Nanobody substitutions against a tail assembly chaperone

The target is a tail assembly chaperone, or possibly one domain of it: MTFEVPASQASIKQNQFEFKIPGERKGRSLPKMEFLPLGIRNRMAQAAKPLQAAEEAGRKPSDDELEAMGQVQLDLLERYSPGVTDALDETQLSALLVAWQEASGISVGE

The starting nanobody, numbered sequentially rather than by an antibody scheme: QVQLVESGGGLVQAGGSLRLSCAASGSISSLYVTGWYRQAPGKQRELVAAIFYSGKIHYADSVKGRFTLSRDNAKNTVYLQMNSLKPEDTAVYYCNVSFMSNYWGQGTQVTVSS

Modelled complex:
């Protein structure tokens, strides 16, 4: 006997964020951030803690702290949209992350 | 690559006001840290005010109640309204946007005379 986990709300089209990469004919989609798996949300939260601590201390975040958060976000984009981090430059990836956050209605790492 | 252009610095008498602007070539609204730092001669660069990606704003204790950080996402611009300026606020003010890399503006001089 095998327990079947119920389908995620993430699979519903209304819970998807849709976007297009320049030069591609078909669009791509990602789950809105509130529907990300708990393990991913926890990784985002852990990477955000040093950035929050830097703010509270009035210090600039270190390059390592910024890279750790950025790597989690890039891993996330690749998980749901393979090849995207090879197709876009840093400014385009930043714009994509901002649009995804705005479409989701919550902050990543909360 | 993000390019940052600062403006609004200058010479002002103590008690006066200035408004600094930082225009970005890319989106700055939801990155890790977006804000202003300053560096006086012989001192380390210090945080003045910043917005984290969660939207929370942090101010250095020395400027709380006098300075206000804001942004206009439609213009990709971050502002620092500086009121009740003191000679101790004299510094070069730098706009900073942090993602995986740190991006800095060229700096704008603020000089507060007695």
């Amino acid at each position: 006997m095998t327990f079947e986990v119920p389908a995620s709300q993430a699979s519903i089209k209304q819970n998807q964020f849709e976007f297009k990469i320049p030069g591609e004919r078909k669009g791509r989609s990602l789950p809105k951030m509130e529907f990300l798996p708990l393990g991913i949300r926890n990784r985002m939260a852990q990477a955000a803690k040093p950035l929050q601590a830097a703010e509270e201390a009035g210090r600039k975040p270190s390059d390592d702290e910024l890279e750790a958060m950025g790597q989690v976000q890039l891993d996330l984009l690749e998980r749901y949209s393979p090849g995207v981090t090879d197709a876009l430059d840093e400014t385009q990836l930043s714009a994509l992350l901002v649009a995804w956050q705005e479409a989701s209605g919550i902050s990543v790492g909360e | 690559q993000v390019q940052l252009v600062e403006s609004g610095g200058g010479l002002v008498q103590a008690g006066g006001s200035l408004r600094l602007s930082c225009a970005a070539s890319g989106s700055i609204s939801s990155l890790y840290v977006t804000g202003w730092y300053r560096q006086a001669p012989g001192k380390q660069r210090e945080l003045v005010a910043a917005i984290f990606y969660s939207g929370k704003i942090h101010y250095a204790d020395s400027v709380k109640g006098r300075f206000t950080l804001s942004r206009d996402n439609a213009k990709n611009t971050v502002y620092l309204q500086m009121n009740s300026l003191k000679p101790e606020d004299t510094a070069v003010y730098y706009c900073n946007v942090s993602f995986m890399s740190n991006y800095w503006g060229q700096g704008t001089q603020v000089t507060v005379s007695s």

All structures and binding outcomes here are computed predictions, and none comes from an experiment.

Problem. The binder's Ser101, in CDR3, only grazes target Glu90. How does Ser101Arg fare?

Solution. It ranks worse than the starting design, which is kept. The model cannot place the mutant with confidence, so it is unclear why a positive charge near a glutamate does not help.

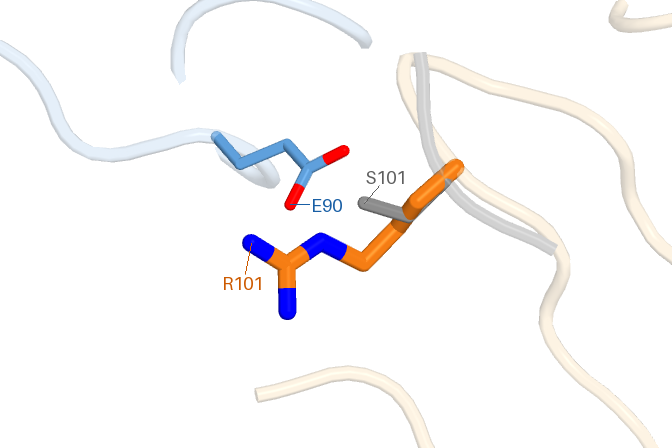
Ser101Arg laid onto the earlier pose near Glu90, with the old side chain gray, the new one orange and target residues blue. These views use one predicted model apiece and draw its polar contacts as dashes; the text counts only contacts that most of the models share.

Problem. The binder's Ser54, in CDR2, has no lasting contact with the target. What does Ser54Asn do?

Solution. The calculation disfavors it. No reliable binding mode emerges, and there is no lost serine contact to explain the result.

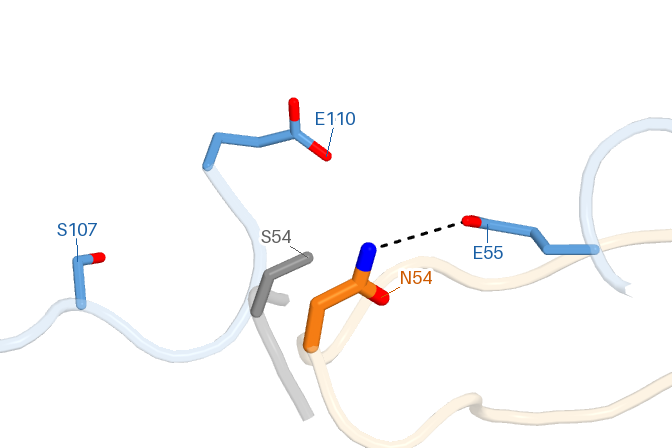
Ser54Asn with target Glu55, Ser107 and Glu110.

Problem. What if that same serine becomes hydrophobic, as in Ser54Ile?

Solution. This mutant also ranks worse than the start, and its placement is uncertain. Since polar and nonpolar replacements both lose, the position may prefer a small side chain.

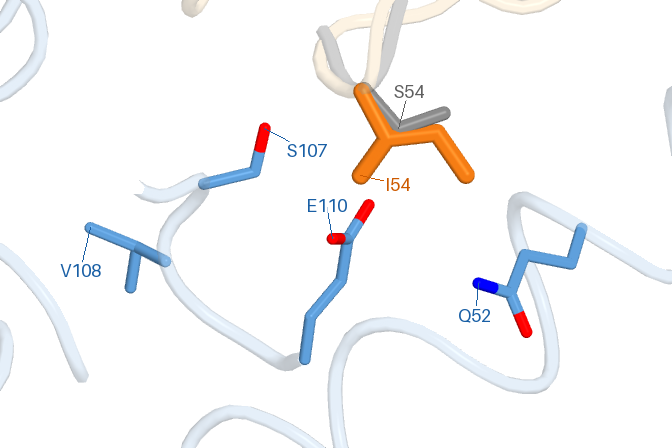
Ser54Ile laid onto the earlier pose, with target Gln52, Ser107, Val108 and Glu110.

Problem. The binder's Tyr32, in CDR1, rests against target Leu51, Leu66 and Met69, and hydrogen-bonds to Gln73 and the Gly70 backbone. What follows from Tyr32Thr?

Solution. Binding is predicted to be weaker, and no dependable pose is found. Threonine is probably too short to cover the hydrophobic patch and reach the polar partners.

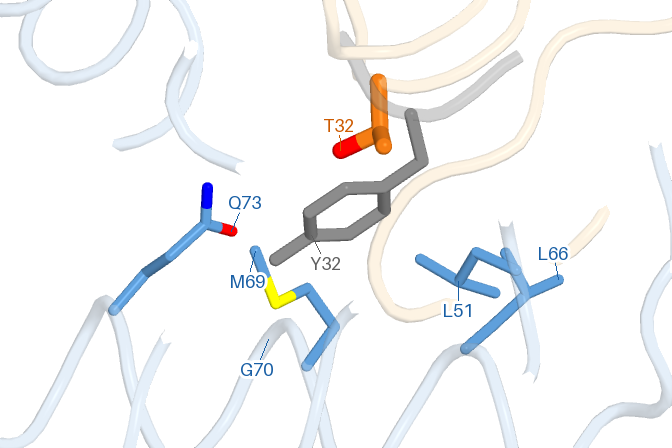
Tyr32Thr with target Leu51, Leu66, Met69, Gly70 and Gln73.

Problem. In CDR2, Tyr53 touches target Val108 and bonds to its backbone, while His58 lies against Glu55 and Glu56 and bonds to the Glu55 backbone. In CDR3, Phe99 contacts target Glu90, Ser94 and Leu97, and Ser101 grazes Glu90. How do Tyr53Leu, His58Tyr, Phe99Arg and Ser101Arg fare together?

Solution. The mutant ranks better and becomes the best design so far. Tyr58 keeps the backbone bond and meets target Gly58, while Leu53 only brushes Glu55. Both arginines lightly touch target Leu66 and Glu90, and Arg101 also approaches Asp63 and Glu67. The binder's Asn102 gains bonds to Asp63 and the Pro61 backbone, although Tyr32 loses Met69 and Gln73.

Positive charge may suit this acidic surface, but no single substitution can be credited, and Ser101Arg alone was disfavored.

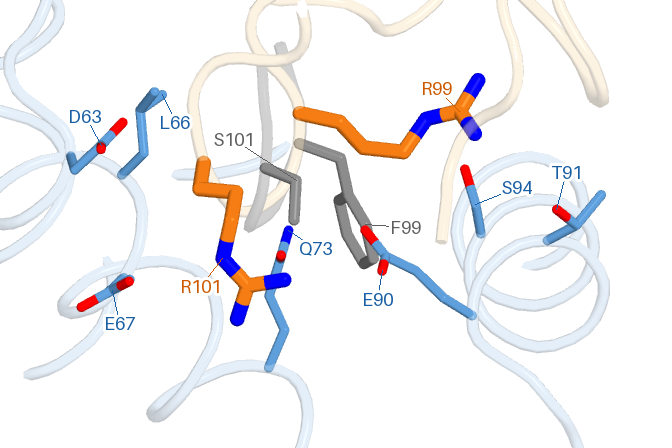
Phe99Arg and Ser101Arg with target Asp63, Leu66, Glu67 and Glu90.

Problem. In this new design, CDR3's Met100 touches target Leu74 and Glu90. What is the effect of Met100Trp?

Solution. The mutant is predicted to bind much more tightly and is carried forward. Trp100 fits against target Gly70, Leu74, Glu90, Leu93 and Leu97, with hydrogen bonds to Ser94 and the Glu90 backbone. The binder's Arg99 also gains a bond to Gln73. The broad indole ring probably fills a largely hydrophobic pocket between helices, while offering a hydrogen-bond donor that methionine lacks.

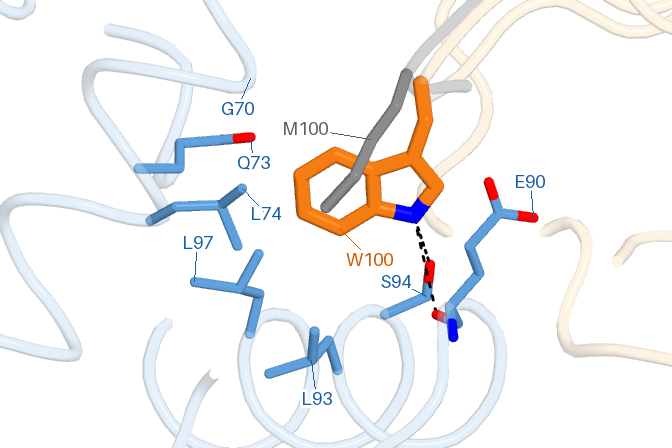
Met100Trp with target Gly70, Leu74, Glu90, Leu93, Ser94 and Leu97.

Problem. Trp100 sits in that pocket, Tyr32 contacts target Leu51, Leu66 and Gln73, and CDR1's Val33 touches Pro61. CDR3's Asn102 lies against target Lys60 and bonds to Asp63 and the Pro61 backbone. What happens with Tyr32Met, Val33Ile, Trp100Ser and Asn102Arg?

Solution. The combination is far inferior by the score and has no trustworthy pose. Emptying the pocket and disturbing the polar bonds are plausible causes, but their effects cannot be separated.

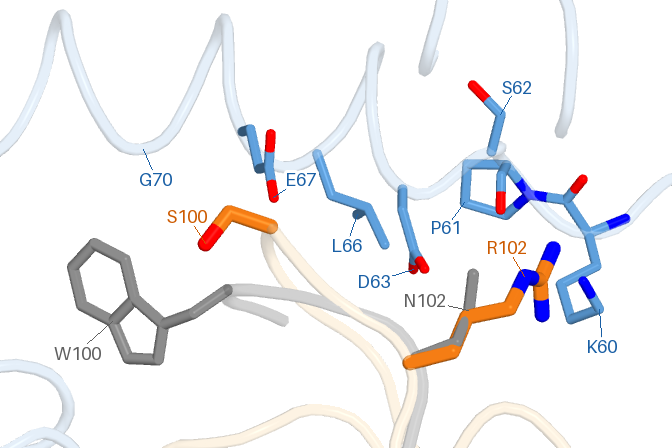
Trp100Ser and Asn102Arg laid onto the earlier pose, with target Lys60, Pro61, Asp63 and Gly70.

Problem. In the best design so far, Leu53 brushes target Glu55, and Tyr58 bonds to the Glu55 and Glu56 backbones and touches Gly58. Trp100 fills its pocket, and Arg101 forms a salt bridge with target Glu90. How do Leu53Phe, Tyr58Ile, Trp100Tyr and Arg101Ser compare?

Solution. They rank far worse, and the model settles on no clear arrangement. The mutant gives up a hydroxyl at 58, the indole and a positive charge, any of which might matter.

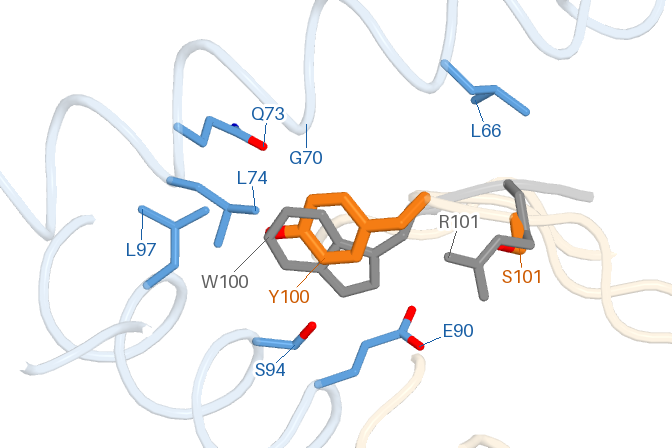
Trp100Tyr and Arg101Ser with target Gly70, Leu74, Glu90, Ser94 and Leu97.

Problem. The binder's Ser54 now hydrogen-bonds to target Glu55. How does Ser54Asn fare in this setting?

Solution. It is strongly disfavored by the calculation. Asn54 still bonds to Glu55 and also rests against it, so the contacts do not explain the drop. A preference for a small residue remains a possible reading.

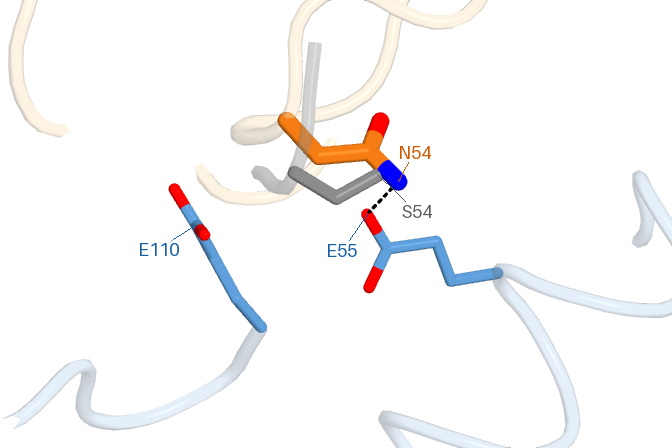
Ser54Asn with target Glu55 and Glu110.

Problem. The binder's Asn102 touches target Lys60, bonds to the Pro61 backbone, and holds Asp63 through both side chain and backbone. What does Asn102Ser do?

Solution. The substitution is predicted to be highly deleterious. Ser102 keeps only its backbone bond to Asp63, and Trp100 loses its bond to the Glu90 backbone. Serine seems unable to span the partners that the asparagine amide links.

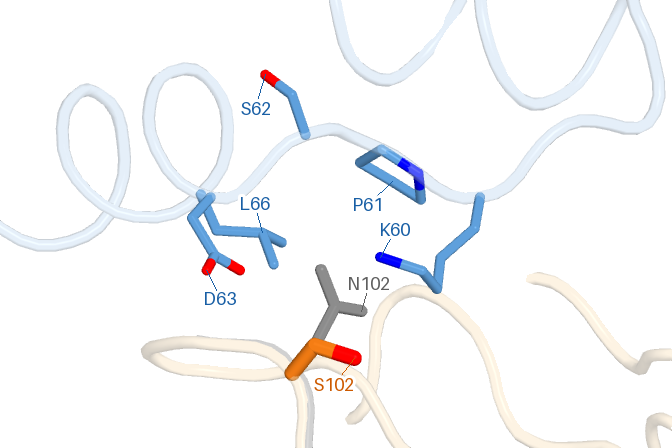
Asn102Ser with target Lys60, Pro61 and Asp63.

Problem. Ser54 bonds to target Glu55, Trp100 occupies the pocket, Arg101 pairs with Glu90, and Asn102 holds Pro61 and Asp63. What results from Ser54Asn, Trp100Phe, Arg101Asn and Asn102Ser together?

Solution. The mutant ranks far worse than the best design so far, and its pose shifts. Phe100 stays in the pocket without hydrogen bonds. Asn54 moves to target Val108 and Gly109, Asn101 bonds to Glu90, and Ser102 bonds to Asp63 and Glu67. CDR1 picks up target Glu90, Ser94 and Ala95 but leaves Leu51, Pro61 and Leu66.

The new contacts apparently do not make up for the old. Ser54Asn and Asn102Ser were each costly alone, so the phenylalanine cannot be judged here.

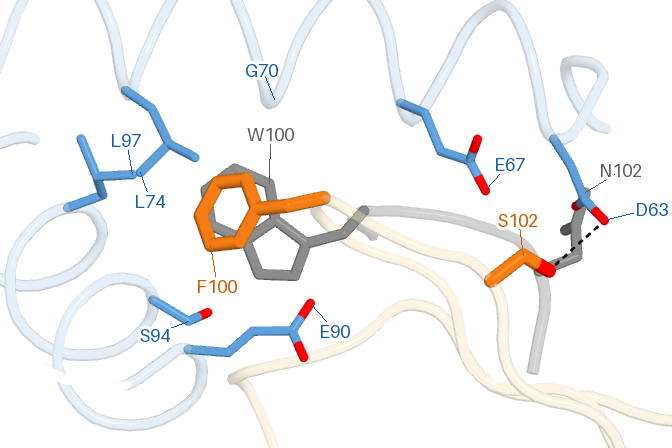
Trp100Phe and Asn102Ser with target Asp63, Glu67, Leu74, Glu90 and Leu97.

Problem. Consider again the binder's Asn102, beside target Lys60, Pro61 and Asp63. How does Asn102Met fare?

Solution. Predicted binding is much weaker, with no well-defined pose. Methionine has length but no amide. Taken with the serine result, this suggests that the site needs both reach and hydrogen bonding.

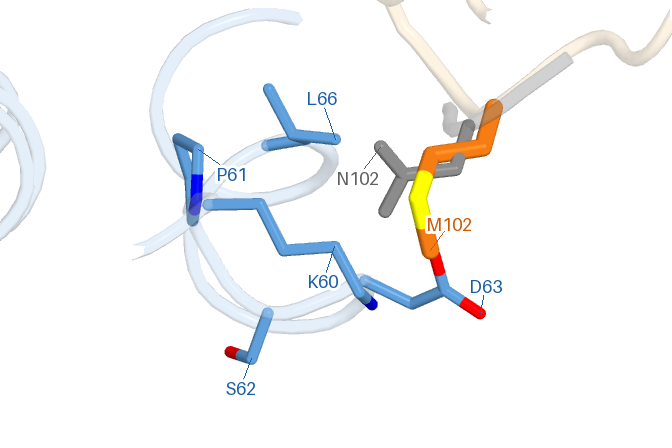
Asn102Met with target Lys60, Pro61 and Asp63.

Problem. CDR1's Ser30 skims target Ser94 and Val98, and Tyr32 contacts Leu51, Leu66 and Gln73. Leu53 brushes target Glu55, and Arg101 pairs with Glu90. What comes of Ser30Asn, Tyr32Gly, Leu53Ile and Arg101Gln?

Solution. The calculation heavily disfavors the set and cannot dock it reliably. Losing the tyrosine ring is a likely contributor, given Tyr32Thr, but the other substitutions may share the cost.

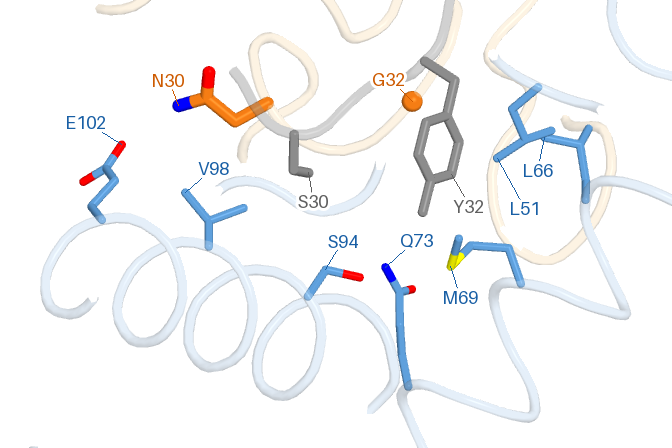
Ser30Asn and Tyr32Gly with target Leu51, Leu66, Gln73, Ser94 and Val98.

Problem. The binder's Val33 rests on target Pro61. What is the effect of Val33Ala?

Solution. This mutant is superior by the score and becomes the best design so far. Ala33 only grazes Pro61, while the binder's Ser98 gains contact with it. The smaller side chain may let this target loop settle closer to CDR3.

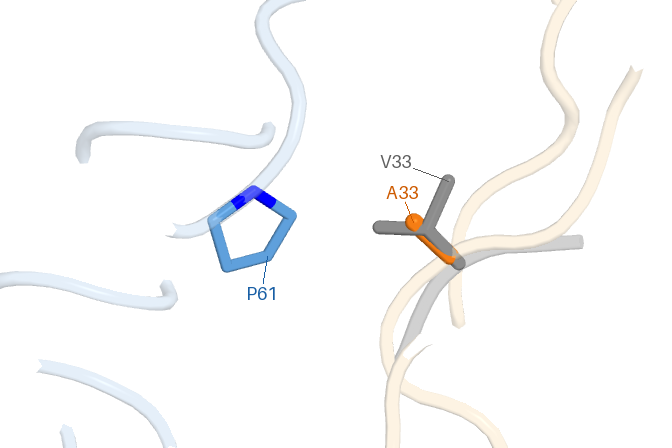
Val33Ala with target Pro61.

Problem. CDR3's Ser98 now touches target Pro61 and Leu66. How does Ser98Thr compare?

Solution. It ranks far worse. Thr98 keeps Leu66 but loses Pro61, and Tyr32 loses its bond to Gln73, although Leu53 gains contact with target Val108. The added methyl group probably crowds a snug spot.

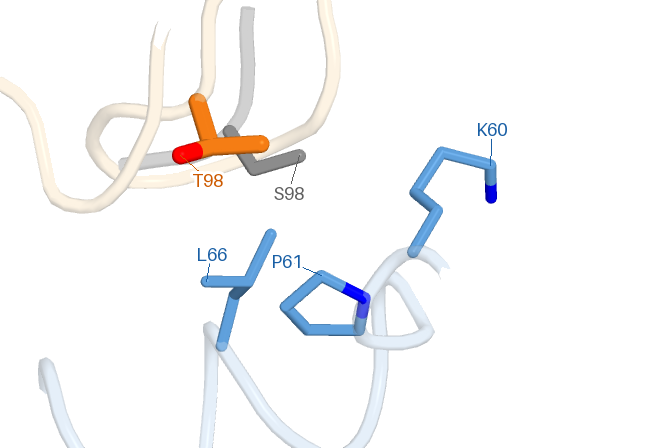
Ser98Thr with target Lys60, Pro61 and Leu66.

Problem. CDR2's Phe52 lies against target Glu55, Gly58 and Arg59. What does Phe52Met do?

Solution. The change is predicted to be strongly deleterious. Met52 retains only Glu55. Ser98 loses target Pro61, and Arg99 loses its Gln73 bond while gaining contact with Ser94. A flat, rigid ring likely supports this end of the target helix and the following loop better than a flexible chain.

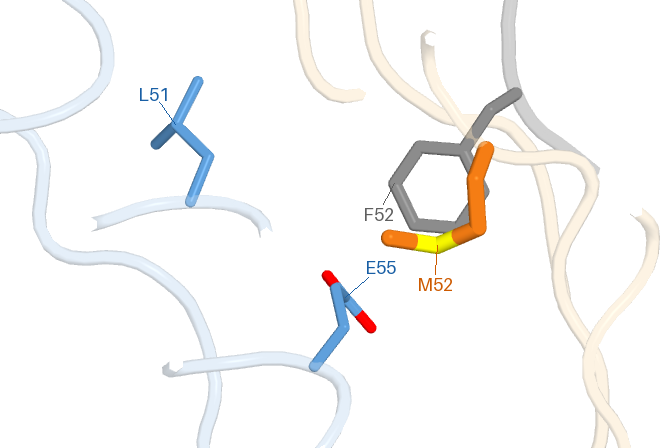
Phe52Met with target Leu51 and Glu55, the old binder laid onto the new pose.

The best design overall carries Val33Ala, Tyr53Leu, His58Tyr, Phe99Arg, Met100Trp and Ser101Arg. It ranks far better than the start, and its interface is predicted with confidence.

Its sequence is: QVQLVESGGGLVQAGGSLRLSCAASGSISSLYATGWYRQAPGKQRELVAAIFLSGKIYYADSVKGRFTLSRDNAKNTVYLQMNSLKPEDTAVYYCNVSRWRNYWGQGTQVTVSS

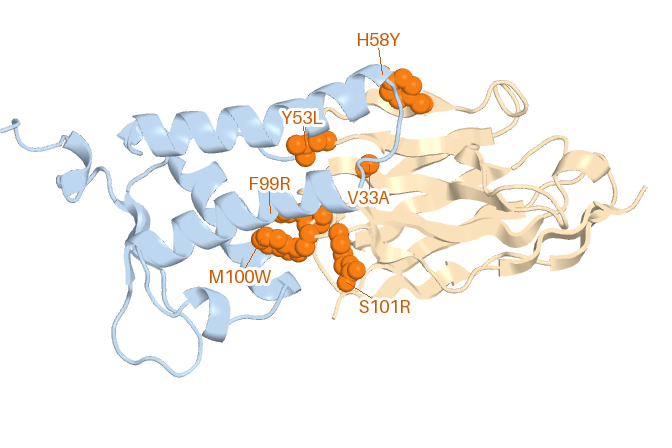
The final complex, with the target pale blue, the binder pale orange and the side chains that differ from the start as orange spheres.

For this target, the predictions favor an interface built around CDR3. Tryptophan at binder position 100 fills the pocket formed by target Gly70, Leu74, Leu93 and Leu97 and bonds to Ser94 and the Glu90 backbone. Asparagine at 102 links target Pro61 and Asp63. Aromatic rings are favored on the flanks, with Tyr32 against target Leu51, Leu66 and Gln73, and Phe52 against Glu55, Gly58 and Arg59.

Small residues are favored at binder positions 33 and 98, near target Pro61, and at 54, beside Glu55. Leu53, Tyr58, Arg99 and Arg101 are supported only as a group. The binder's Tyr103 contacts target Glu90, and framework Tyr37 and Trp104 contact Lys60, but none of these was varied.

The predictions argue against giving up the rings at 32, 52 and 100, replacing the amide at 102, or enlarging the serines at 54 and 98.